Client: The target is a bacterial TIGR03067 domain-containing protein: MTASAFAQSAGPLTGTWTGDWGPSPTDRNNVTVELKWDGKSLTGTVNPGPNAVALQKSTFDAKTGAVHMEADAKSYGGRTVHYLIDGKVSGNTMTGSWNHDNRKGDFKITKK

The starting nanobody, numbered sequentially along its chain, is: QVQLQESGGGLVQAGGSLRLSCTYSGQYDFEVNMGWFRQAPGKERETVATIKDFFVSIQYADAVKGRFTISRDNAKDTVYLEMNSLKPEDTAVYYCASFRRVGGRIESFNWGQGTQVTVSS

Predicted structure:
Amino acid sequence: MTASAFAQSAGPLTGTWTGDWGPSPTDRNNVTVELKWDGKSLTGTVNPGPNAVALQKSTFDAKTGAVHMEADAKSYGGRTVHYLIDGKVSGNTMTGSWNHDNRKGDFKITKK
Amino acid sequence: QVQLQESGGGLVQAGGSLRLSCTYSGQYDFEVNMGWFRQAPGKERETVATIKDFFVSIQYADAVKGRFTISRDNAKDTVYLEMNSLKPEDTAVYYCASFRRVGGRIESFNWGQGTQVTVSS
């Protein structure tokens, strides 16, 4: 269903989004993002379960379809890494980019 | 430098299960990506499963999806490969490795010594 995907409805963002992210077309990591949009505030969780990471900052511009997300992820060695994530919603698809410490790449996730 | 030691290999009948373990020690890099790789006689070493830092991302080779599970126990500095529904074509030396990635390409590996898995019918 393509609600007027970014301008008209609080509902298009709420749900479970799955897809991948990575630094190149051949280096992808599977990801699940749970998002909740109530018409004013966006919240979410990356990879729900025992290694879940809550979004620290998340915003949605309903006029443009733009989404900004930030999260702190921990490396196995204990280092905390801050991600800046910028995406754009079109229908049930969100695409965009991620950046941490000048490493960057893209992502594509789709709502079921 | 990360040092790796595998264990858990052996001989098992087709349809059986094994659990491989890989303990690691030494100085940690800020990014610790781990994987299991295997090499059958006369073949090139291939990726079996990886577990990567920063949002704990797991990937499997198509040949093992649904049968093998990789996991990591940070308290024990150990990565596991749970192997179920084993087939003769899974016979290989299994290697644990840590690795780094640059631009979508694995740039370097630290390898364990390997553990033999033999699956007979």
């Amino acid at each position: 269903m393509t609600a007027s995907a970014f301008a008209q409805s609080a509902g298009p963002l709420t749900g479970t989004w799955t897809g991948d992210w990575g630094p190149s077309p051949t280096d992808r990591n599977n990801v699940t993002v749970e998002l909740k949009w109530d018409g004013k505030s966006l919240t979410g969780t990356v990879n729900p379960g025992p290694n879940a990471v809550a979004l620290q900052k998340s915003t949605f511009d309903a006029k443009t379809g733009a989404v900004h997300m930030e999260a702190d992820a921990k490396s196995y060695g204990g280092r905390t890494v801050h991600y800046l994530i910028d995406g754009k919603v079109s229908g049930n698809t969100m695409t965009g980019s991620w950046n941490h410490d000048n490493r960057k790449g893209d992502f594509k996730i789709t709502k079921k | 430098q990360v040092q790796l030691q595998e264990s858990g290999g052996g001989l098992v009948q087709a349809g059986g299960s094994l659990r491989l373990s890989c303990t690691y020690s030494g100085q940690y890099d800020f990014e610790v990506n781990m994987g299991w790789f295997r090499q059958a006689p006369g073949k090139e070493r291939e990726t079996v499963a990886t577990i990567k830092d920063f949002f704990v991302s797991i990937q499997y080779a198509d040949a093992v999806k649904g049968r093998f599970t990789i996991s990591r126990d940070n308290a024990k500095d150990t990565v596991y490969l749970e192997m179920n529904s084993l087939k003769p074509e899974d016979t290989a030396v299994y290697y644990c490795a840590s690795f780094r990635r640059v631009g979508g390409r694995i740039e370097s590996f630290n390898w364990g010594q390997g553990t033999q898995v033999t699956v007979s019918s």

Consultant: All structures and binding effects here are computed predictions, not measurements.

Client: Evaluate V to S at position 32 with G to H at position 104: better binder, worse, or equivalent?

Consultant: Predicted to be worse, so the starting design remains the reference. The binder's V32, in CDR1, rests against target Y76, while its G104, in CDR3, skims target S24, T26 and D27. Losing a nonpolar contact or crowding that loop could hurt, but the variant has no reliable pose to show which.

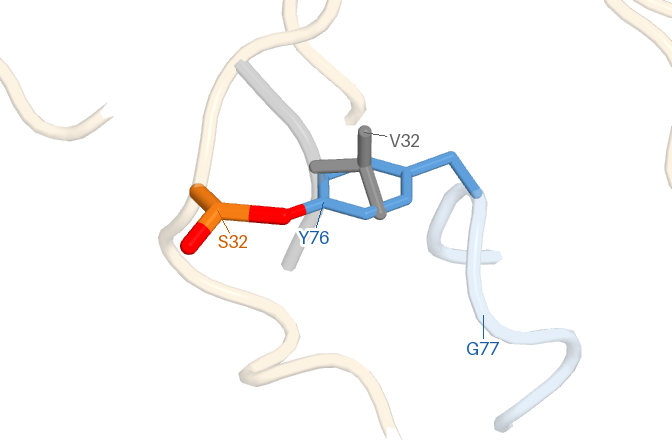
V to S at position 32 near target Y76 and G77, with old side chains gray, new ones orange and target residues blue. The close-ups each come from a single predicted structure, whose polar contacts are dashed; only those that persist from model to model count as bonds in the text.

Client: Do F to L at position 55 and V to G at position 56 strengthen the binder's hold?

Consultant: Yes, predicted binding is far stronger, and this becomes the reference. In CDR2, leucine keeps phenylalanine's contacts with target W21, V53, A73 and Y83, though not V46 or A71. Position 56 gives up its packing on target N51, and binder S57 gains a backbone hydrogen bond to target N29. A smaller, more flexible loop may settle better into this hydrophobic patch.

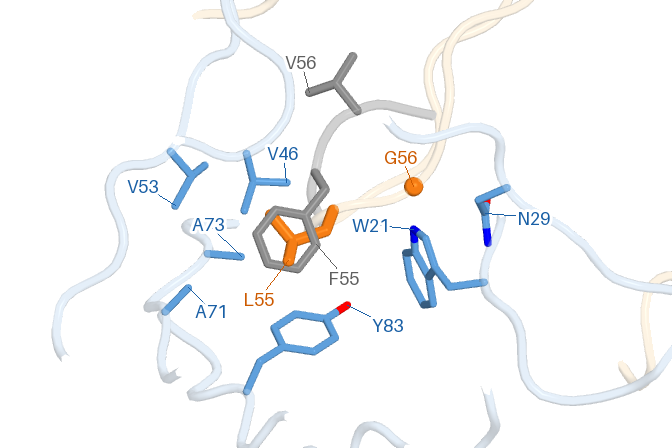
F to L at position 55 and V to G at position 56, with target W21, N29, V53 and Y83.

Client: Would K to L at position 52 and E to V at position 107 make a better or a worse binder?

Consultant: A far worse one, as modelled, with no dependable pose. Binder K52 hydrogen-bonds to target N29 and the R28 backbone, which a leucine side chain cannot do. Binder E107 has no lasting target contact, but either edit could be responsible.

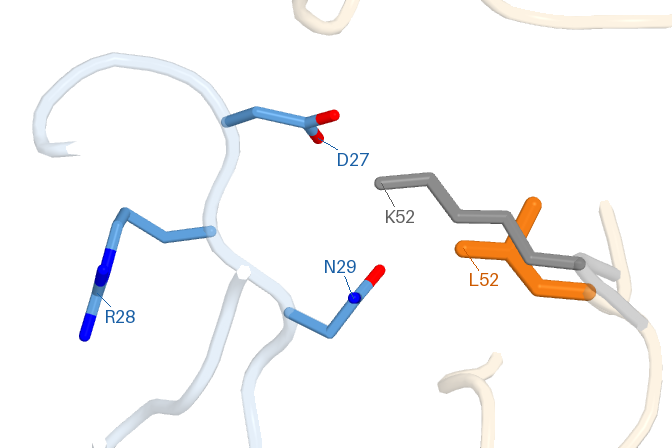
K to L at position 52, beside target D27, R28 and N29.

Client: Classify I to R at position 51 with F to I at position 54: enhancing, neutral, or detrimental?

Consultant: Strongly detrimental to predicted affinity. Binder I51 only grazes the target, whereas F54 lies against target S75, V81, Y83 and H100. Isoleucine, branched near the backbone, may fit there poorly, though the new pose is too uncertain to tell.

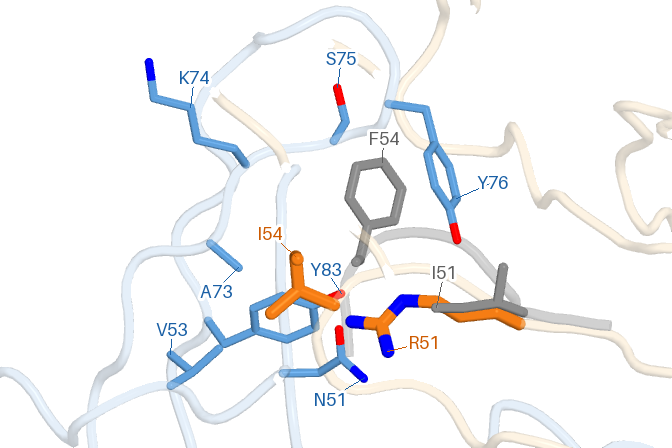
F to I at position 54 and I to R at position 51, with target N51, S75 and Y83.

Client: Do F to D at position 30, F to L at position 54 and R to L at position 100 make it stickier?

Consultant: Yes, it is predicted to be stickier, and all three enter the reference. Binder position 30 trades aromatic packing for a salt bridge with target R79, despite the like charge of target D101 nearby. Binder L54 keeps target S75 and V81, and position 100 makes no steady contact either way. The charge pairing plausibly helps, but this step doesn't isolate it.

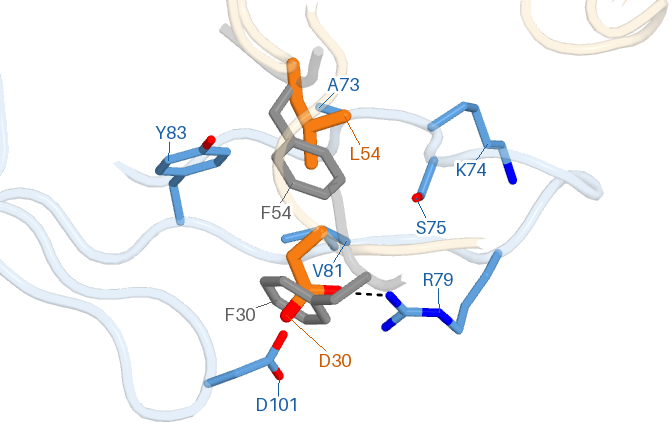
F to L at position 54 and F to D at position 30, with target S75, R79, V81 and D101.

Client: Evaluate D to R at position 30 with M to F at position 34.

Consultant: Predicted to be far worse. Binder F34 gains packing on target Y76, but the salt bridge to target R79 disappears, probably because two arginines repel. The backbone hydrogen bonds from binder L55 and G56 to target N47 go too.

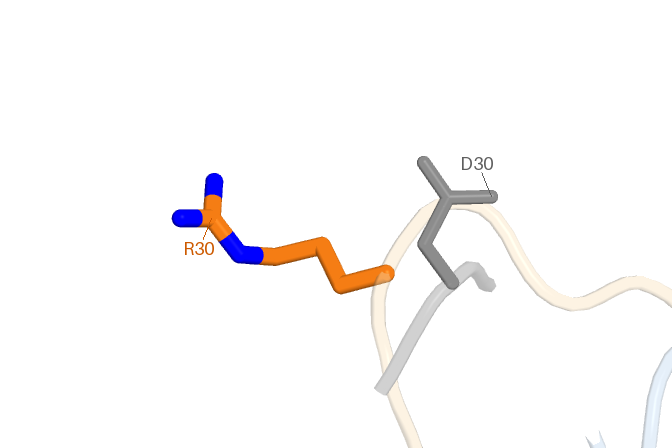
D to R at position 30, with the old binder laid onto the new pose and no target residue close enough to draw.

Client: Do L to I at position 54 and L to W at position 55 tighten its hold?

Consultant: No, predicted binding is far weaker, and no trustworthy pose emerges. The binder's leucines cover target S75 and V81, and W21, V53 and Y83, respectively. Tryptophan may be too bulky, and isoleucine the wrong shape.

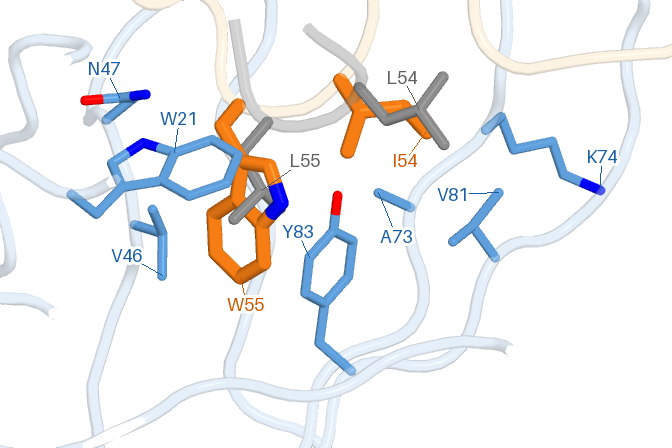
L to W at position 55 and L to I at position 54, with target W21, V81 and Y83.

Client: Would Y to I at position 28 and D to N at position 53 leave it better or worse?

Consultant: Worse, by prediction. Binder I28 keeps target Y76 and adds G77. Position 53, now neutral, leaves target W21 and N29 for S75 and Y76. That move may be costly, though the contacts don't settle it.

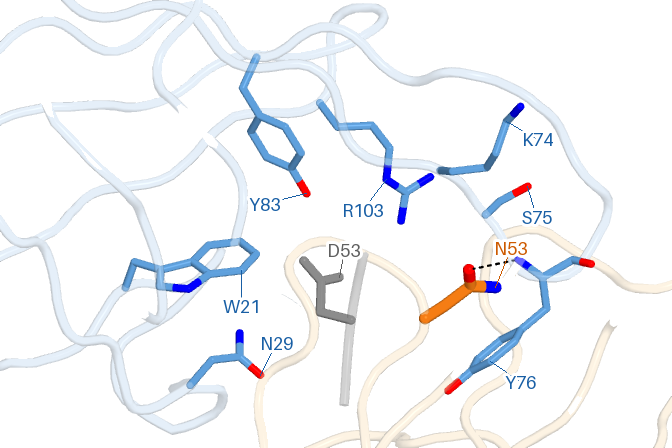
D to N at position 53, with target W21, N29, S75 and Y76.

Client: How would you classify Y to R at position 28 with L to V at position 54?

Consultant: Strongly detrimental in the prediction, leaving no credible pose. Arginine puts a charge where binder Y28 lies against target Y76, and valine shortens the side chain meeting target S75 and V81. Either could disrupt the packing.

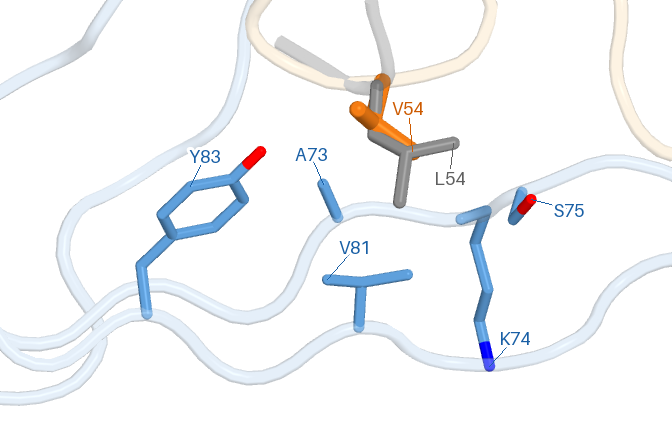
L to V at position 54, near target S75, V81 and Y83.

Client: Is it stickier with D to L at position 30, N to G at position 33 and R to W at position 101?

Consultant: No, it is expected to be less sticky. Two salt bridges vanish, binder D30 to target R79 and binder R101 to target D27, and the hydrophobic replacements only brush the surface. Binder G33 adds little, and a new bridge from binder E31 to target R103 apparently cannot compensate.

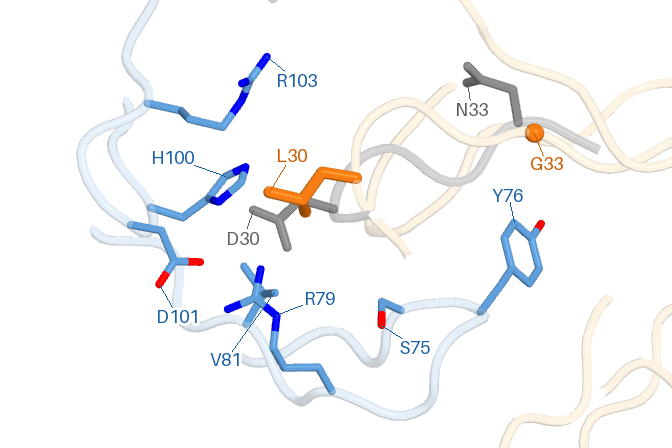
D to L at position 30 and N to G at position 33, with target Y76, R79 and R103.

Client: Evaluate L to W at position 54, R to Y at position 101 and G to F at position 104.

Consultant: Predicted to be far worse, with the pose unresolved. Tyrosine cannot reproduce binder R101's salt bridge to target D27, and the other two rings may crowd spots that hold a leucine and a glycine.

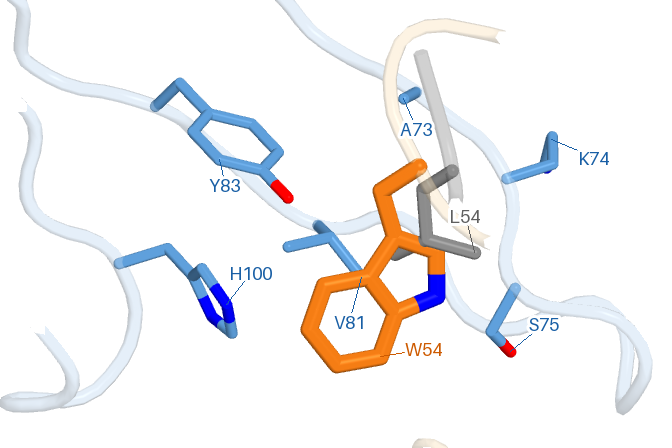
L to W at position 54, near target S75, V81, Y83 and H100.

Client: Do Y to I at position 28, I to M at position 51 and V to R at position 102 strengthen binding?

Consultant: Yes, predicted binding strengthens, giving a new reference with a shifted pose. Binder I28 again meets target Y76 and G77, M51 trades packing on target N51 for a backbone hydrogen bond to Y76, and R102 makes no steady contact. Binder K52 gains a salt bridge to target D27. The benefit may come from the overall reseating.

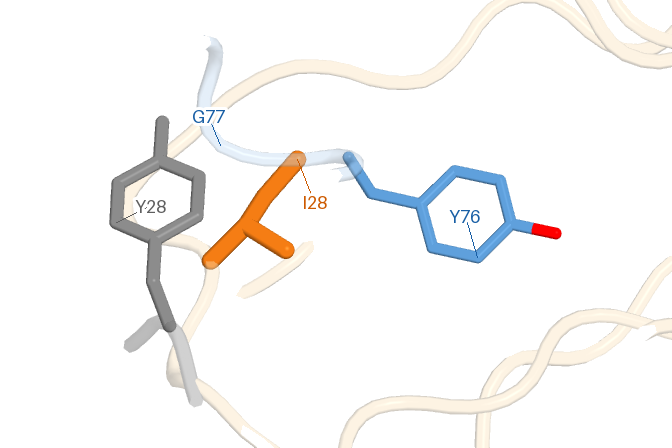
Y to I at position 28, beside target Y76 and G77.

Client: Better or worse with V to A at position 32, K to L at position 52 and L to F at position 55?

Consultant: Far worse, as computed. Binder position 32 still just grazes target Y76, while L52 loses lysine's bonds to target D27 and N29. Binder F55 reaches more of the hydrophobic patch, yet S57 loses its hydrogen bonds to target N29. More packing need not mean a better fit.

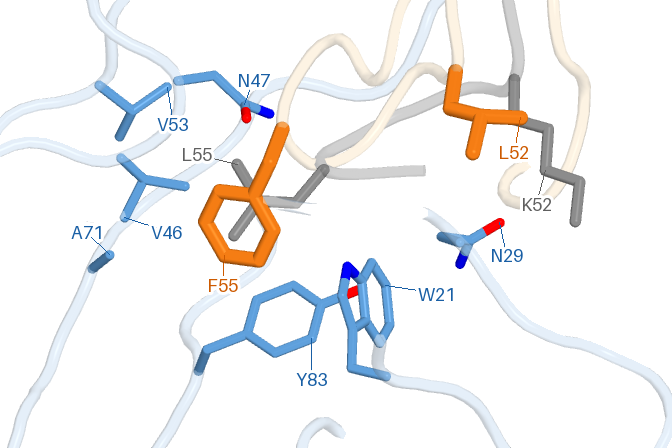
L to F at position 55 and K to L at position 52, with target W21, N29, V46 and Y83.

Client: Classify I to A at position 28, D to E at position 30 and L to V at position 54.

Consultant: Strongly detrimental to modelled affinity. Binder A28 no longer holds target Y76 or G77, and E30 loses the bridge to target R79 despite keeping its charge, so length may matter. Binder V54 still packs, exchanging target K74 for Y83.

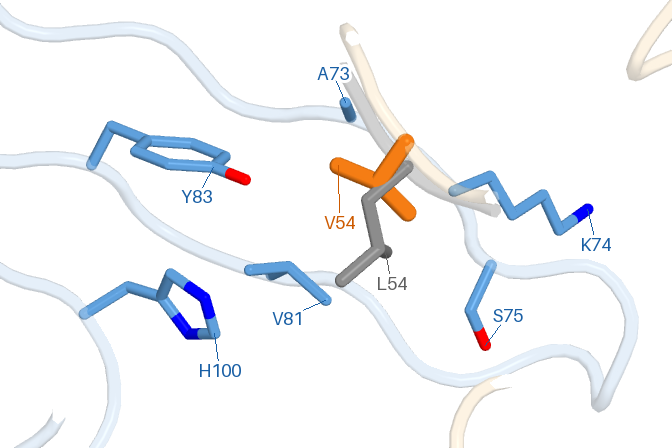
L to V at position 54, with target K74, S75, V81 and Y83.

Client: Do E to D at position 31 and K to L at position 52 make it stickier?

Consultant: Yes, stickier in the prediction, and both join the reference. The edited binder residues lose their salt bridges, to target R103 and D27 respectively, so their own contacts don't explain it. However, binder D53 now packs on target W21 and hydrogen-bonds to N29. Leucine at 52 also appears in two losing variants, so its companions evidently matter.

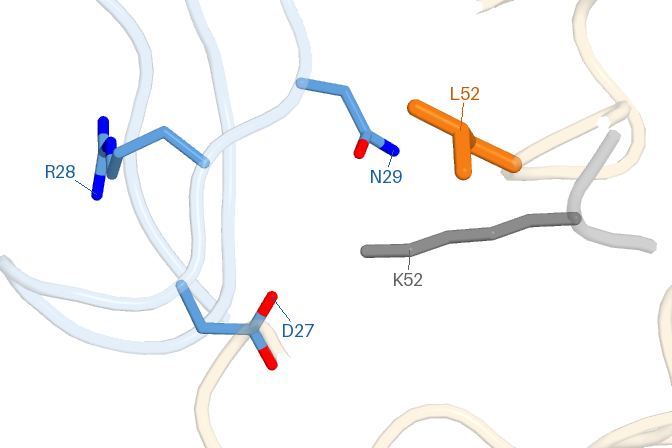
K to L at position 52, near target D27, R28 and N29.

Client: Evaluate V to A at position 32 with I to T at position 58.

Consultant: Predicted to be better, and it becomes the reference. Binder A32 only skims target Y76, like valine, and T58 loosens the contact with target N51. Meanwhile binder D31 bridges to target R103, L52 packs on N29, and D53 hydrogen-bonds to W21. Smaller side chains may let these neighbors settle closer.

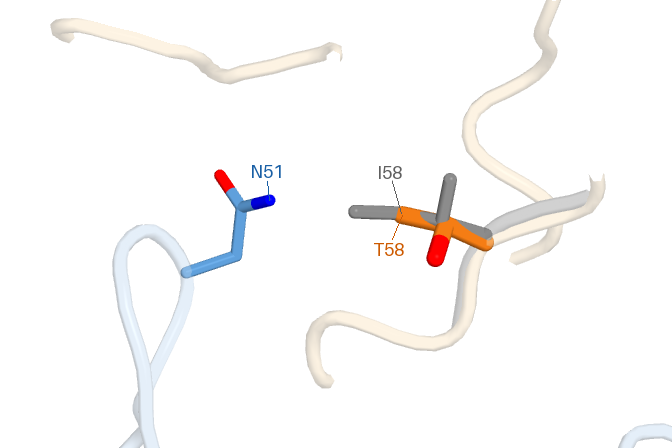
I to T at position 58, beside target N51.

Client: Do D to S at position 30, M to I at position 51 and D to N at position 53 strengthen its hold?

Consultant: No, predicted binding is far weaker. Binder S30 swaps the salt bridge with target R79 for a hydrogen bond to R103, while position 51 still packs on target N51. Binder N53 again leaves target W21 and N29 for S75 and Y76. Losing the two aspartates is the likeliest cause.

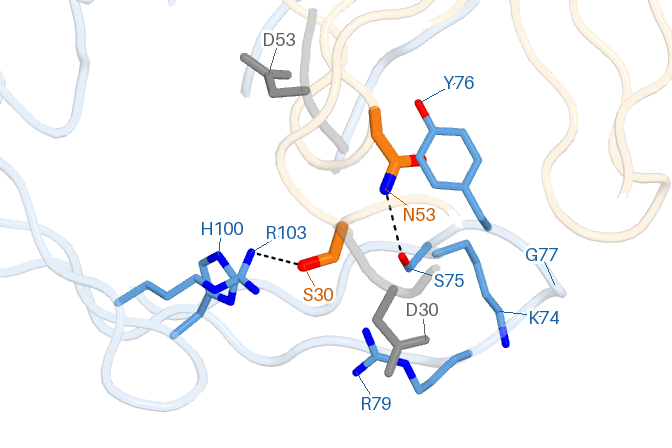
D to N at position 53 and D to S at position 30, with target S75, Y76, R79 and R103.

Client: Which design is best overall?

Consultant: The reference from step 16, which has a confident modelled interface and is predicted to be far better than the start: QVQLQESGGGLVQAGGSLRLSCTYSGQIDDDANMGWFRQAPGKERETVATMLDLLGSTQYADAVKGRFTISRDNAKDTVYLEMNSLKPEDTAVYYCASFLRRGGRIESFNWGQGTQVTVSS

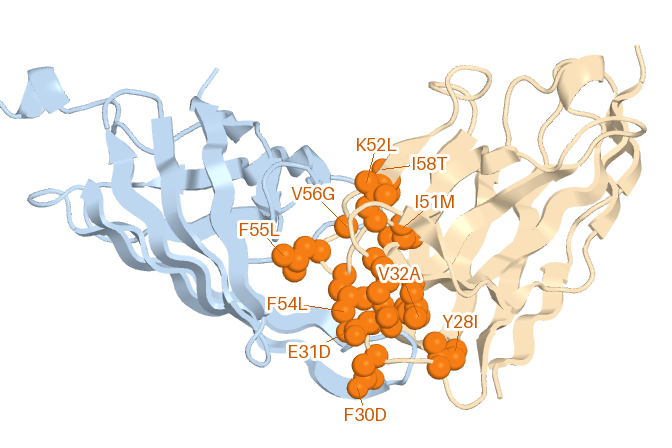
The final complex, with the target pale blue, the binder pale orange and side chains that differ from the start as orange spheres.

Client: What does this target want from a binder?

Consultant: The predictions favor a compact hydrophobic CDR2 tip: leucine at 54 against target S75 and V81, leucine at 55 against target W21, V53 and Y83, then glycine at 56. Target Y76 takes packing from binder Y24, I28, M34 and R72. Around these, they favor aspartates at binder positions 30, 31 and 53, facing target R79, R103 and W21 with N29, respectively, and arginine at 101 facing target D27. Binder S57 and R72 add hydrogen bonds.

They disfavor isoleucine, valine or tryptophan at 54, aromatic rings at 55, and replacing D30, D53 or R101. Every step combines edits, so these preferences remain inferences.